The target is the DUF3024 domain-containing protein from Brevibacterium.

Target sequence: MAIPERDIRRIEEWCLEHSPEELRQRTYVTCTVSRLLVTISLWNLCPGRSGEDHDWIEETFARLRYTASRGEWSIYRMNRNLRWRYYDLFMPSPDINAALRCIDRDETFAFWG

Starting binder sequence: MSEELKLSEEDKKILREVLEEFGKWAERHGYAVVAVFIENVVLKDEDGKKPAISLLIYAKDKETGRPRFFQYLFRDRERLREILNKIKSN

A model of the two together, with the target as the first chain:
């Protein structure tokens, strides 16, 4: 059982929608698909304090899990101790756009801040 | 000239409030704000390319020592108000 291809494409498009071309040298959003999980990361070039070397920082902040037996998406958030926690304010849904809108709204400061 | 999002004086006032309220939130939650980046960008959506503002806040988590970035994208006053209210509510 696999994630619907249309849903993968939508998540990839969503990542691009959050990655302005003008800022791609400093910040962007990616997703990584592994079996039934899609993990979303925010990348930022961390500025040096005194012209020091810049390091890219990856913040893996959201995970979308597809439950193939029910055809539904659920959301996990990353907590401050780098542990995945089920996001229980989002009811599992077959609609990937509902999950993405929930992450966009971020009403609880769980994803973007 | 017409492809950049222009902020009215009212919009600038709301943005200042966002930054002030974010500072309070960060202090309460143990983040030290290191830098704030405000940039004109173009966002692509279903309706095409639209001008927007990217607000990126670089902070350091005082508890863990890790960098943390907070990103907000907005194109209008309604979204800017939503961001403000979210910060104040959390």
């Amino acid at each position: 059982m696999a994630i619907p291809e249309r849903d993968i494409r939508r998540i990839e498009e969503w990542c691009l929608e959050h990655s302005p071309e003008e800022l791609r040298q400093r910040t962007y959003v990616t997703c990584t698909v592994s079996r039934l999980l899609v993990t979303i990361s925010l990348w930022n070039l961390c500025p040096g304090r005194s012209g020091e070397d810049h390091d890219w920082i990856e913040e893996t902040f959201a995970r979308l899990r597809y439950t193939a037996s029910r055809g539904e998406w659920s959301i996990y958030r990353m907590n401050r101790n780098l542990r995945w926690r089920y996001y229980d304010l989002f009811m599992p849904s077959p609609d990937i756009n509902a999950a993405l809108r929930c992450i966009d709204r971020d009403e609880t400061f769980a994803f973007w801040g | 000239m017409s492809e950049e999002l222009k902020l009215s004086e009212e919009d600038k006032k709301i943005l200042r409030e966002v930054l002030e309220e974010f500072g309070k939130w960060a202090e309460r939650h143990g983040y030290a704000v290191v830098a704030v980046f405000i940039e004109n960008v173009v966002l692509k959506d279903e309706d095409g390319k639209k001008p927007a503002i990217s607000l990126l806040i670089y902070a350091k988590d005082k508890e863990t020592g890790r960098p943390r970035f907070f990103q907000y994208l907005f194109r209008d006053r309604e979204r800017l108000r939503e961001i403000l209210n979210k910060i104040k509510s959390n």

All structures and binding outcomes described here are predicted by computation, and none is measured in an experiment.

## Round 1: position 90

With glutamine in place of Asn90, the binder underperforms in silico against the starting design, which remains the current lead. Either amide at this last position hydrogen-bonds to the backbone of target Glu107 and rests against target Thr108 and Phe109. A few contacts shift elsewhere, but nothing at the changed site explains the result.

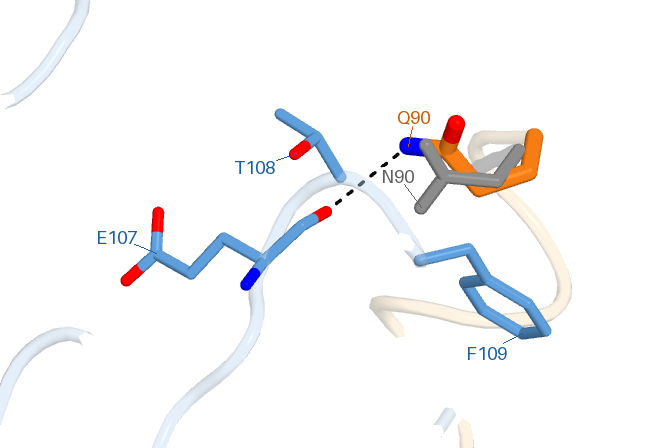
Glutamine (orange) in place of binder Asn90 (gray), with target Glu107, Thr108 and Phe109 in blue. Throughout, dashed lines are the polar contacts of just the one model drawn; the text goes by what most predictions agree on, which may be fewer bonds.

## Round 2: positions 66 and 90

Lysine in place of Arg66, together with glutamine in place of Asn90, makes a far poorer predicted binder. Arg66, on the binder's third strand, hydrogen-bonds to the backbone of target Arg80 and lies against target Leu82, whereas lysine finds no lasting partner. Glutamine alone costs less in round 1, so the lysine probably adds to the damage: it keeps the charge but lacks arginine's broad, flat hydrogen-bonding group.

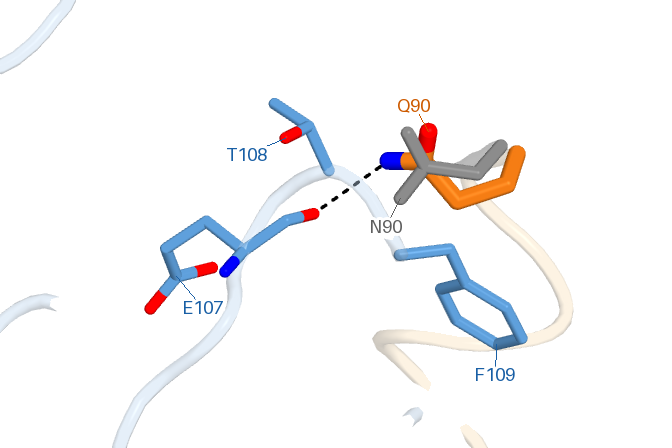
Glutamine in place of binder Asn90, beside target Glu107, Thr108 and Phe109.

## Round 3: position 41

Predicted binding is weaker with isoleucine in place of Val41. Both side chains reach from the binder's first strand to Pro20 and Leu23 in a target loop. The contact between binder Leu73 and target His18 disappears, so the extra carbon may nudge the surfaces out of alignment without reaching anything new.

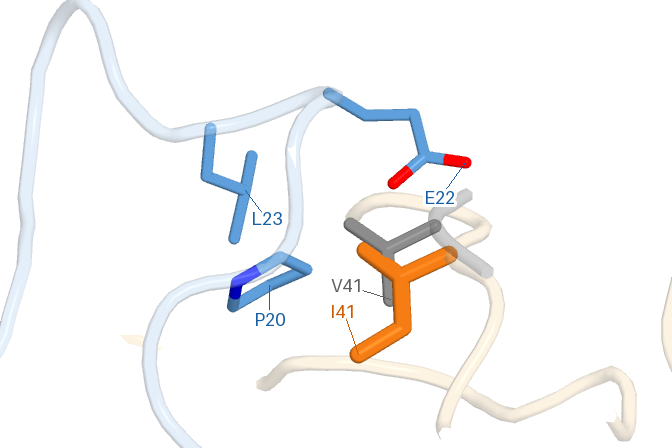
Isoleucine in place of binder Val41, with target Pro20, Glu22 and Leu23.

## Round 4: position 43

Phenylalanine in place of Leu43 is disfavored by the calculation. The leucine, on the binder's first strand, sits against target Pro20, while the ring lies on Glu17 and His18 of the adjoining target helix. Binder Leu73 loses its own contact with that histidine, suggesting that the larger side chain both leaves the proline and displaces a neighbor.

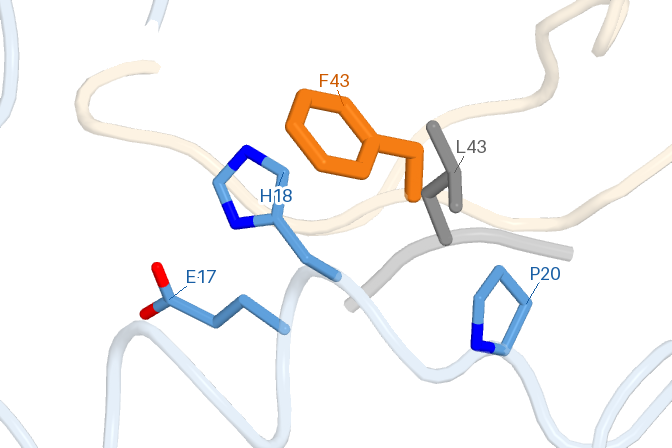
Phenylalanine in place of binder Leu43, with target Glu17, His18 and Pro20.

## Round 5: positions 42 and 70

Combining tyrosine in place of Val42 with leucine in place of Phe70 is expected to reduce affinity. On the binder's first strand, tyrosine keeps the backbone hydrogen bond to target Glu22 but no longer nestles against it. On the third, leucine meets target Gly113 as phenylalanine does. Binder Leu43 also parts from target Pro20. Looser packing along that loop may matter, but neither change is tested alone.

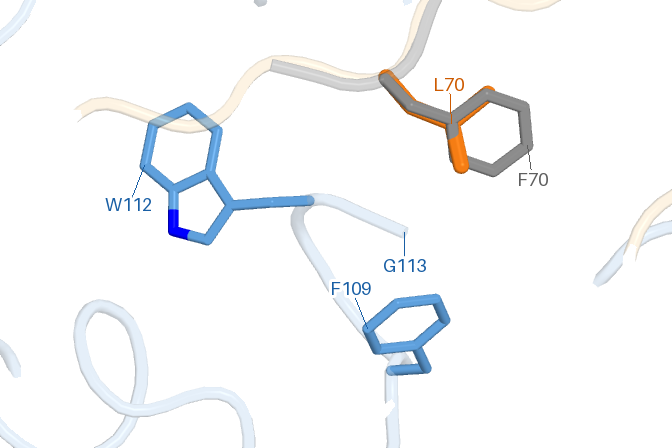
Leucine in place of binder Phe70, near target Phe109, Trp112 and Gly113.

## Round 6: position 58

Phenylalanine in place of Tyr58 leaves predicted binding essentially unchanged and is not kept. Without its hydroxyl, this ring on the binder's second strand still covers target Pro47 but lets go of target Cys46, so the hydroxyl appears dispensable. Salt bridges from binder Arg68 to target Glu59 and from binder Lys86 to target Asp106 also open, with no evident net cost.

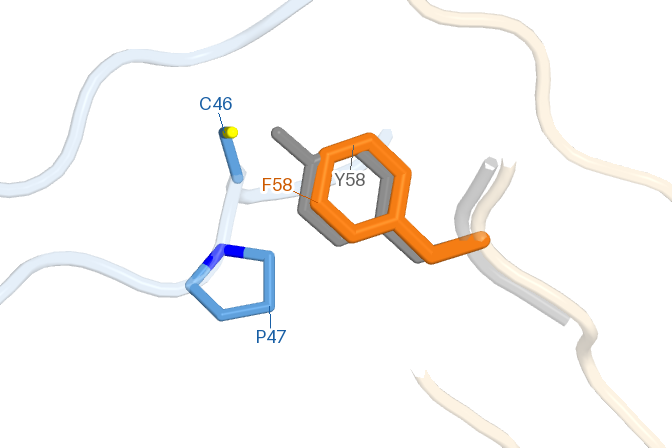
Phenylalanine in place of binder Tyr58, with target Cys46 and Pro47.

## Round 7: positions 67 and 68

A design with lysine in place of Pro67 and serine in place of Arg68 underperforms the current lead in silico. On the binder's third strand, lysine retains proline's contact with target Ile57 and adds target Cys46. Serine only grazes target Glu59, with which arginine forms a salt bridge. Losing that charge pair or proline's rigidity could be responsible, and this round cannot separate the two.

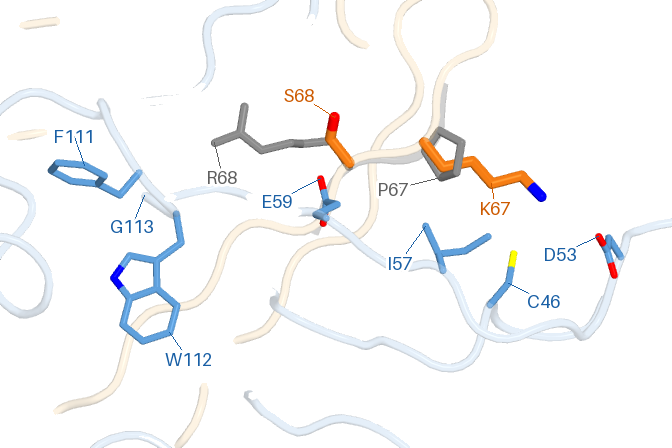
Lysine and serine in place of binder Pro67 and Arg68, with target residues including Cys46, Ile57 and Glu59.

## Round 8: position 70

Arginine in place of Phe70 gives a poorer predicted binder. The third-strand phenylalanine touches Gly113 at the end of the target chain. Arginine does too, and it also leans on target Trp112 and hydrogen-bonds to its backbone. However, packing is lost between binder Tyr58 and target Pro47 and between binder Phe69 and target Glu59, which may outweigh the new bond.

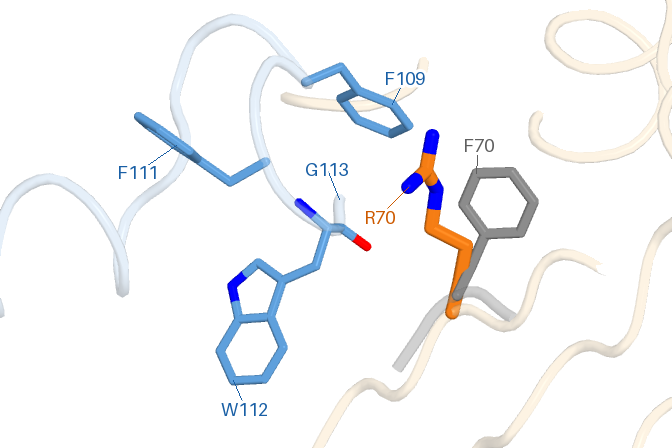
Arginine in place of binder Phe70, with target Phe109, Phe111, Trp112 and Gly113.

## Round 9: position 69

The calculation disfavors proline in place of Phe69. From the binder's third strand, phenylalanine spans target Asn44, Cys46, Ile57 and Glu59, and its backbone hydrogen-bonds to that glutamate. Proline reaches only target Asn44 and Cys46, and the bond is gone. Its small ring and lack of a backbone NH plausibly account for the loss.

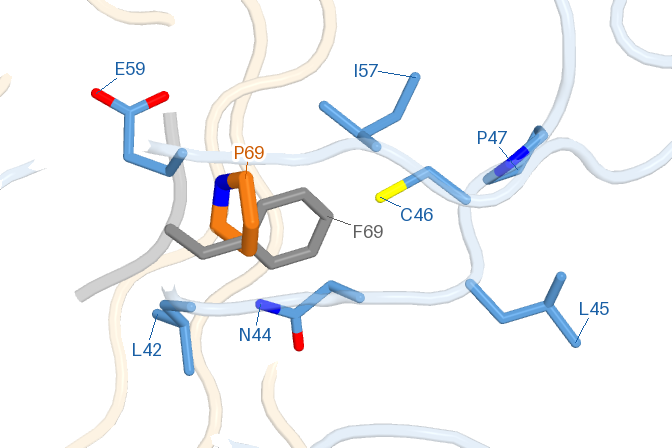
Proline in place of binder Phe69, among target residues including Asn44, Cys46, Ile57 and Glu59.

## Round 10: positions 25 and 39

With tyrosine in place of Trp25 and aspartate in place of Glu39, the binder outperforms the starting design in silico and becomes the current lead. Tyrosine, on the first helix, takes over tryptophan's contact with target Phe109. Aspartate, on the first strand, preserves both the contact with target Leu23 and the salt bridge to target Arg26.

Elsewhere, binder Phe69 now reaches target Pro47 and binder Tyr72 reaches target Phe109, while binder Arg68 replaces binder Tyr72 and Lys86 in hydrogen-bonding to target Gly113. Smaller side chains of similar chemistry may let the surfaces settle together, though neither change can be credited alone.

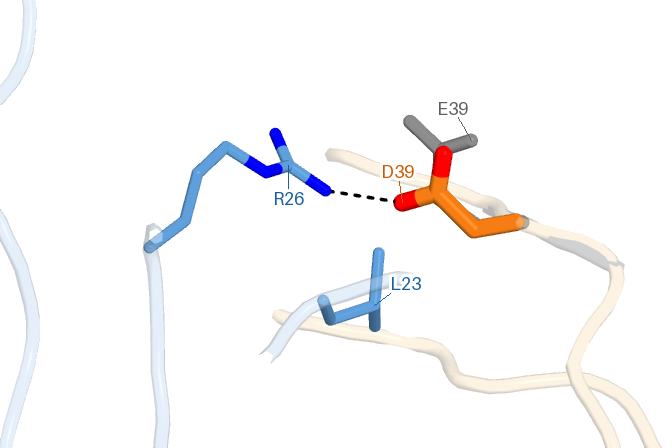
Aspartate in place of binder Glu39, with target Leu23 and Arg26.

## Round 11: position 69

With methionine in place of Phe69, predicted binding is far weaker than for the current lead. The binder's phenylalanine lies across target Asn44, Pro47, Ile57 and Glu59. The methionine variant cannot be placed reliably on the target, so there are no new contacts to compare. Taken with the proline result, this suggests that the site needs a broad aromatic ring and that hydrophobicity alone is not enough.

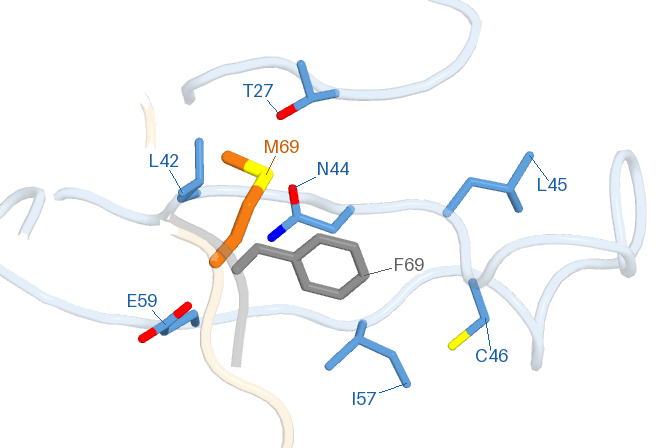
Methionine in place of binder Phe69, with target residues including Asn44, Cys46, Ile57 and Glu59.

## Round 12: position 72

Arginine in place of Tyr72 is expected to reduce affinity. Tyrosine, on the binder's third strand, fits against target Phe109, Trp112 and Gly113. Arginine trades that packing for hydrogen bonds to the backbone of target Asp104 and Gly113 and a salt bridge with target Asp106. Such polar contacts compete with water and probably do not repay the loss of aromatic packing.

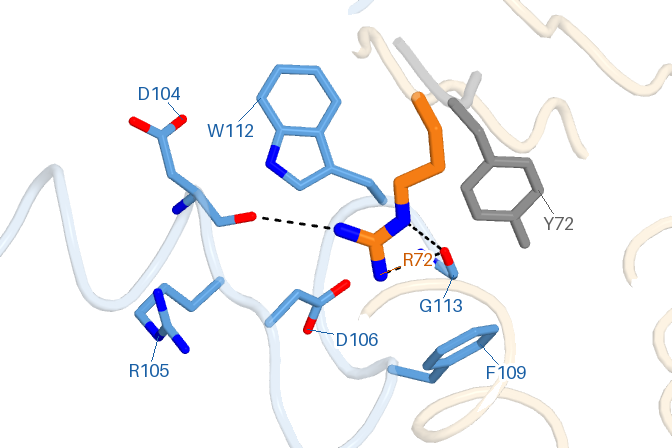
Arginine in place of binder Tyr72, with target residues including Asp104, Asp106, Phe109, Trp112 and Gly113.

## Round 13: position 35

Glutamine in place of Ala35 yields a better predicted binder and is carried forward. Alanine, on the binder's first strand, has no consistent contact with the target, and glutamine only brushes target Pro47. Binder Gln71 also gains a contact with target Trp112. The benefit may be indirect, as these small differences do not clearly explain it.

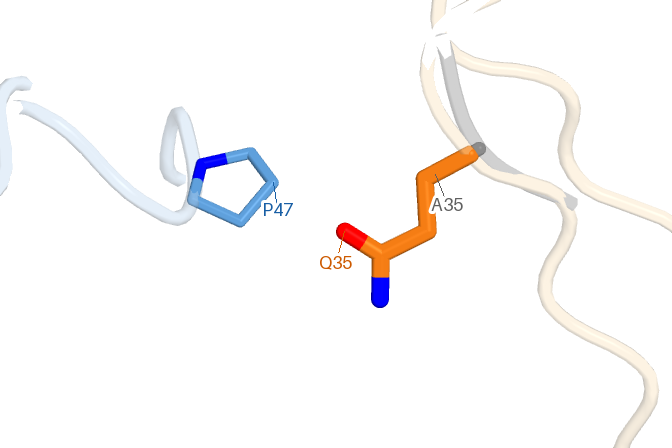
Glutamine in place of binder Ala35, near target Pro47.

## Round 14: position 71

Tyrosine in place of Gln71 is favored by the calculation and joins the current lead. The glutamine, on the binder's third strand, lies against target Leu42 and Trp112. Tyrosine keeps the leucine contact, exchanges the tryptophan for target Thr27 and hydrogen-bonds to the backbone of target His18. Binder Val41 also picks up target Glu22, and binder Phe69 regains target Cys46. Tyrosine likely suits the site because its ring can cover the target's strands while holding a hydroxyl out toward the backbone beyond.

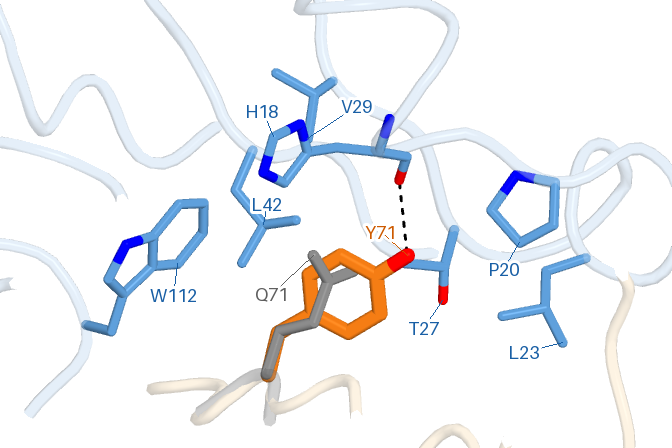
Tyrosine in place of binder Gln71, with target residues including His18, Thr27, Leu42 and Trp112.

## Round 15: position 73

The variant with phenylalanine in place of Leu73 underperforms in silico. Leucine, on the binder's third strand, touches target His18, and the ring extends this to target Pro20. Meanwhile, binder Phe69 separates from target Cys46 and Pro47, and binder Tyr72 loses its hydrogen bond to the backbone of target Trp112. Extra bulk here seems to unsettle more valuable contacts along the strand.

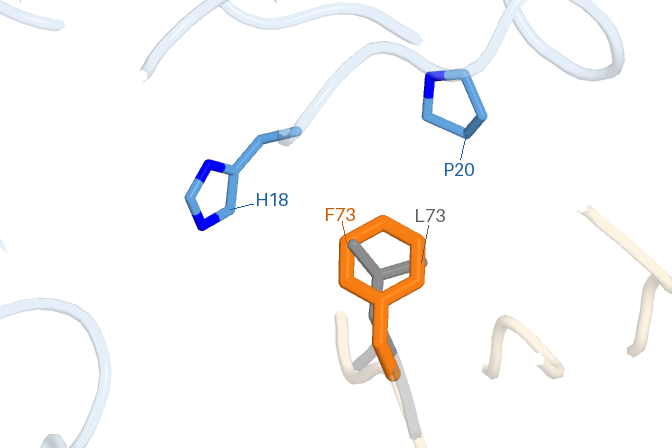
Phenylalanine in place of binder Leu73, with target His18 and Pro20.

## Round 16: position 61

Glutamine in place of Asp61 performs on a par with the current lead in silico and is not adopted. Aspartate, on the binder's second strand, forms a salt bridge with target Arg80, whereas neutral glutamine simply rests against that arginine. The charge pair apparently offers little advantage over plain contact.

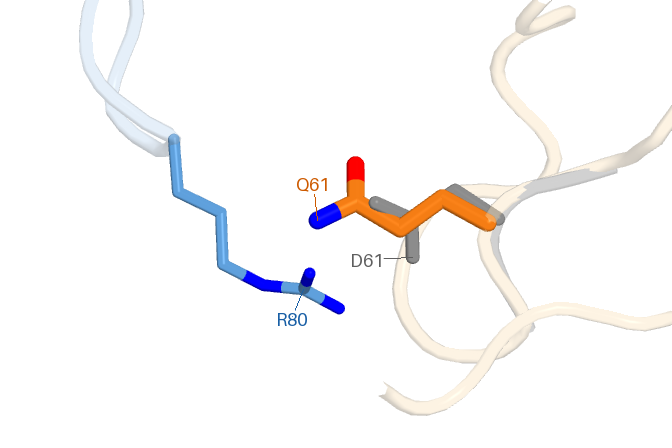
Glutamine in place of binder Asp61, beside target Arg80.

## Round 17: position 61

With tryptophan in place of Asp61, expected affinity is about the same, and the current lead stands. The binder's salt bridge to target Arg80 gives way to a ring lying against the arginine. Acidic, amide and aromatic side chains all fare alike, suggesting a tolerant position.

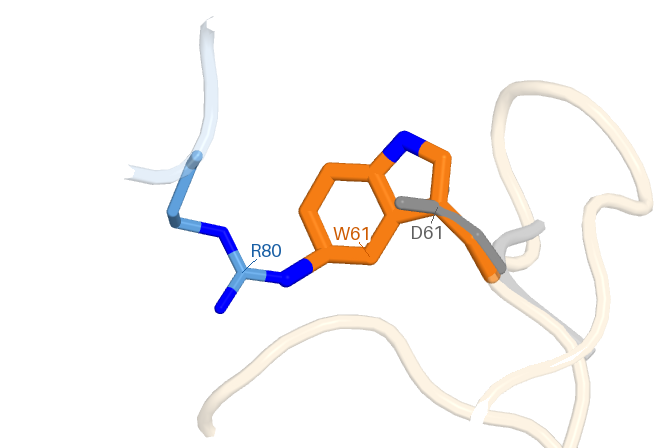
Tryptophan in place of binder Asp61, beside target Arg80.

## The final design

The best design overall comes from round 14 and is a far better predicted binder than the start, with a confidently modelled interface. It carries tyrosine in place of Trp25, glutamine in place of Ala35, aspartate in place of Glu39 and tyrosine in place of Gln71.

Final binder sequence: MSEELKLSEEDKKILREVLEEFGKYAERHGYAVVQVFIDNVVLKDEDGKKPAISLLIYAKDKETGRPRFFYYLFRDRERLREILNKIKSN

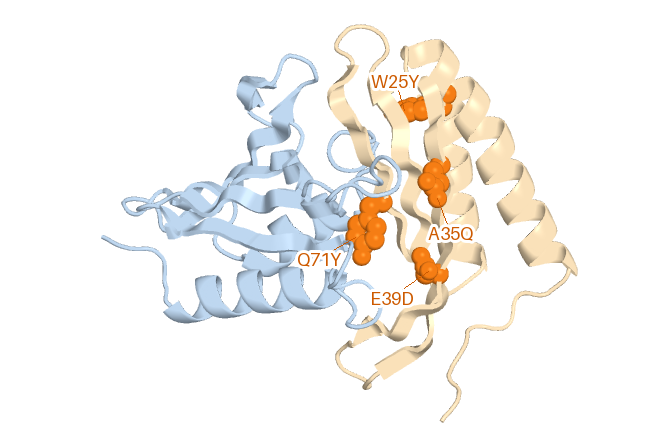
The whole final complex, with the target in pale blue, the binder in pale orange and the side chains that differ from the start as orange spheres.

## What this target wants from a binder

The predictions favor aromatic side chains along the binder's third strand. Binder Phe69 covers the target surface around Asn44, Pro47 and Ile57, and tolerates neither replacement tried. Binder Tyr71 combines packing on target Thr27 and Leu42 with a hydrogen bond, and binder Tyr72 meets target Phe109 and Trp112.

Around that strand, the calculation favors binder Tyr25 and Asp39 as a pair, presenting a ring to target Phe109 and an acid to target Arg26. It also prefers binder Gln35 to alanine and Asn90 to glutamine, for unclear reasons. Arginine appears preferable to lysine at binder position 66, although it has no stable target contact in the final model. Binder position 58 accepts either ring tried, and position 61 needs no charge.

The predictions argue against added bulk at binder positions 41, 43 and 73, where valine and leucine already fit the target stretch from His18 to Leu23. They also disfavor arginine in place of the rings at binder positions 70 and 72, even though it brings new hydrogen bonds.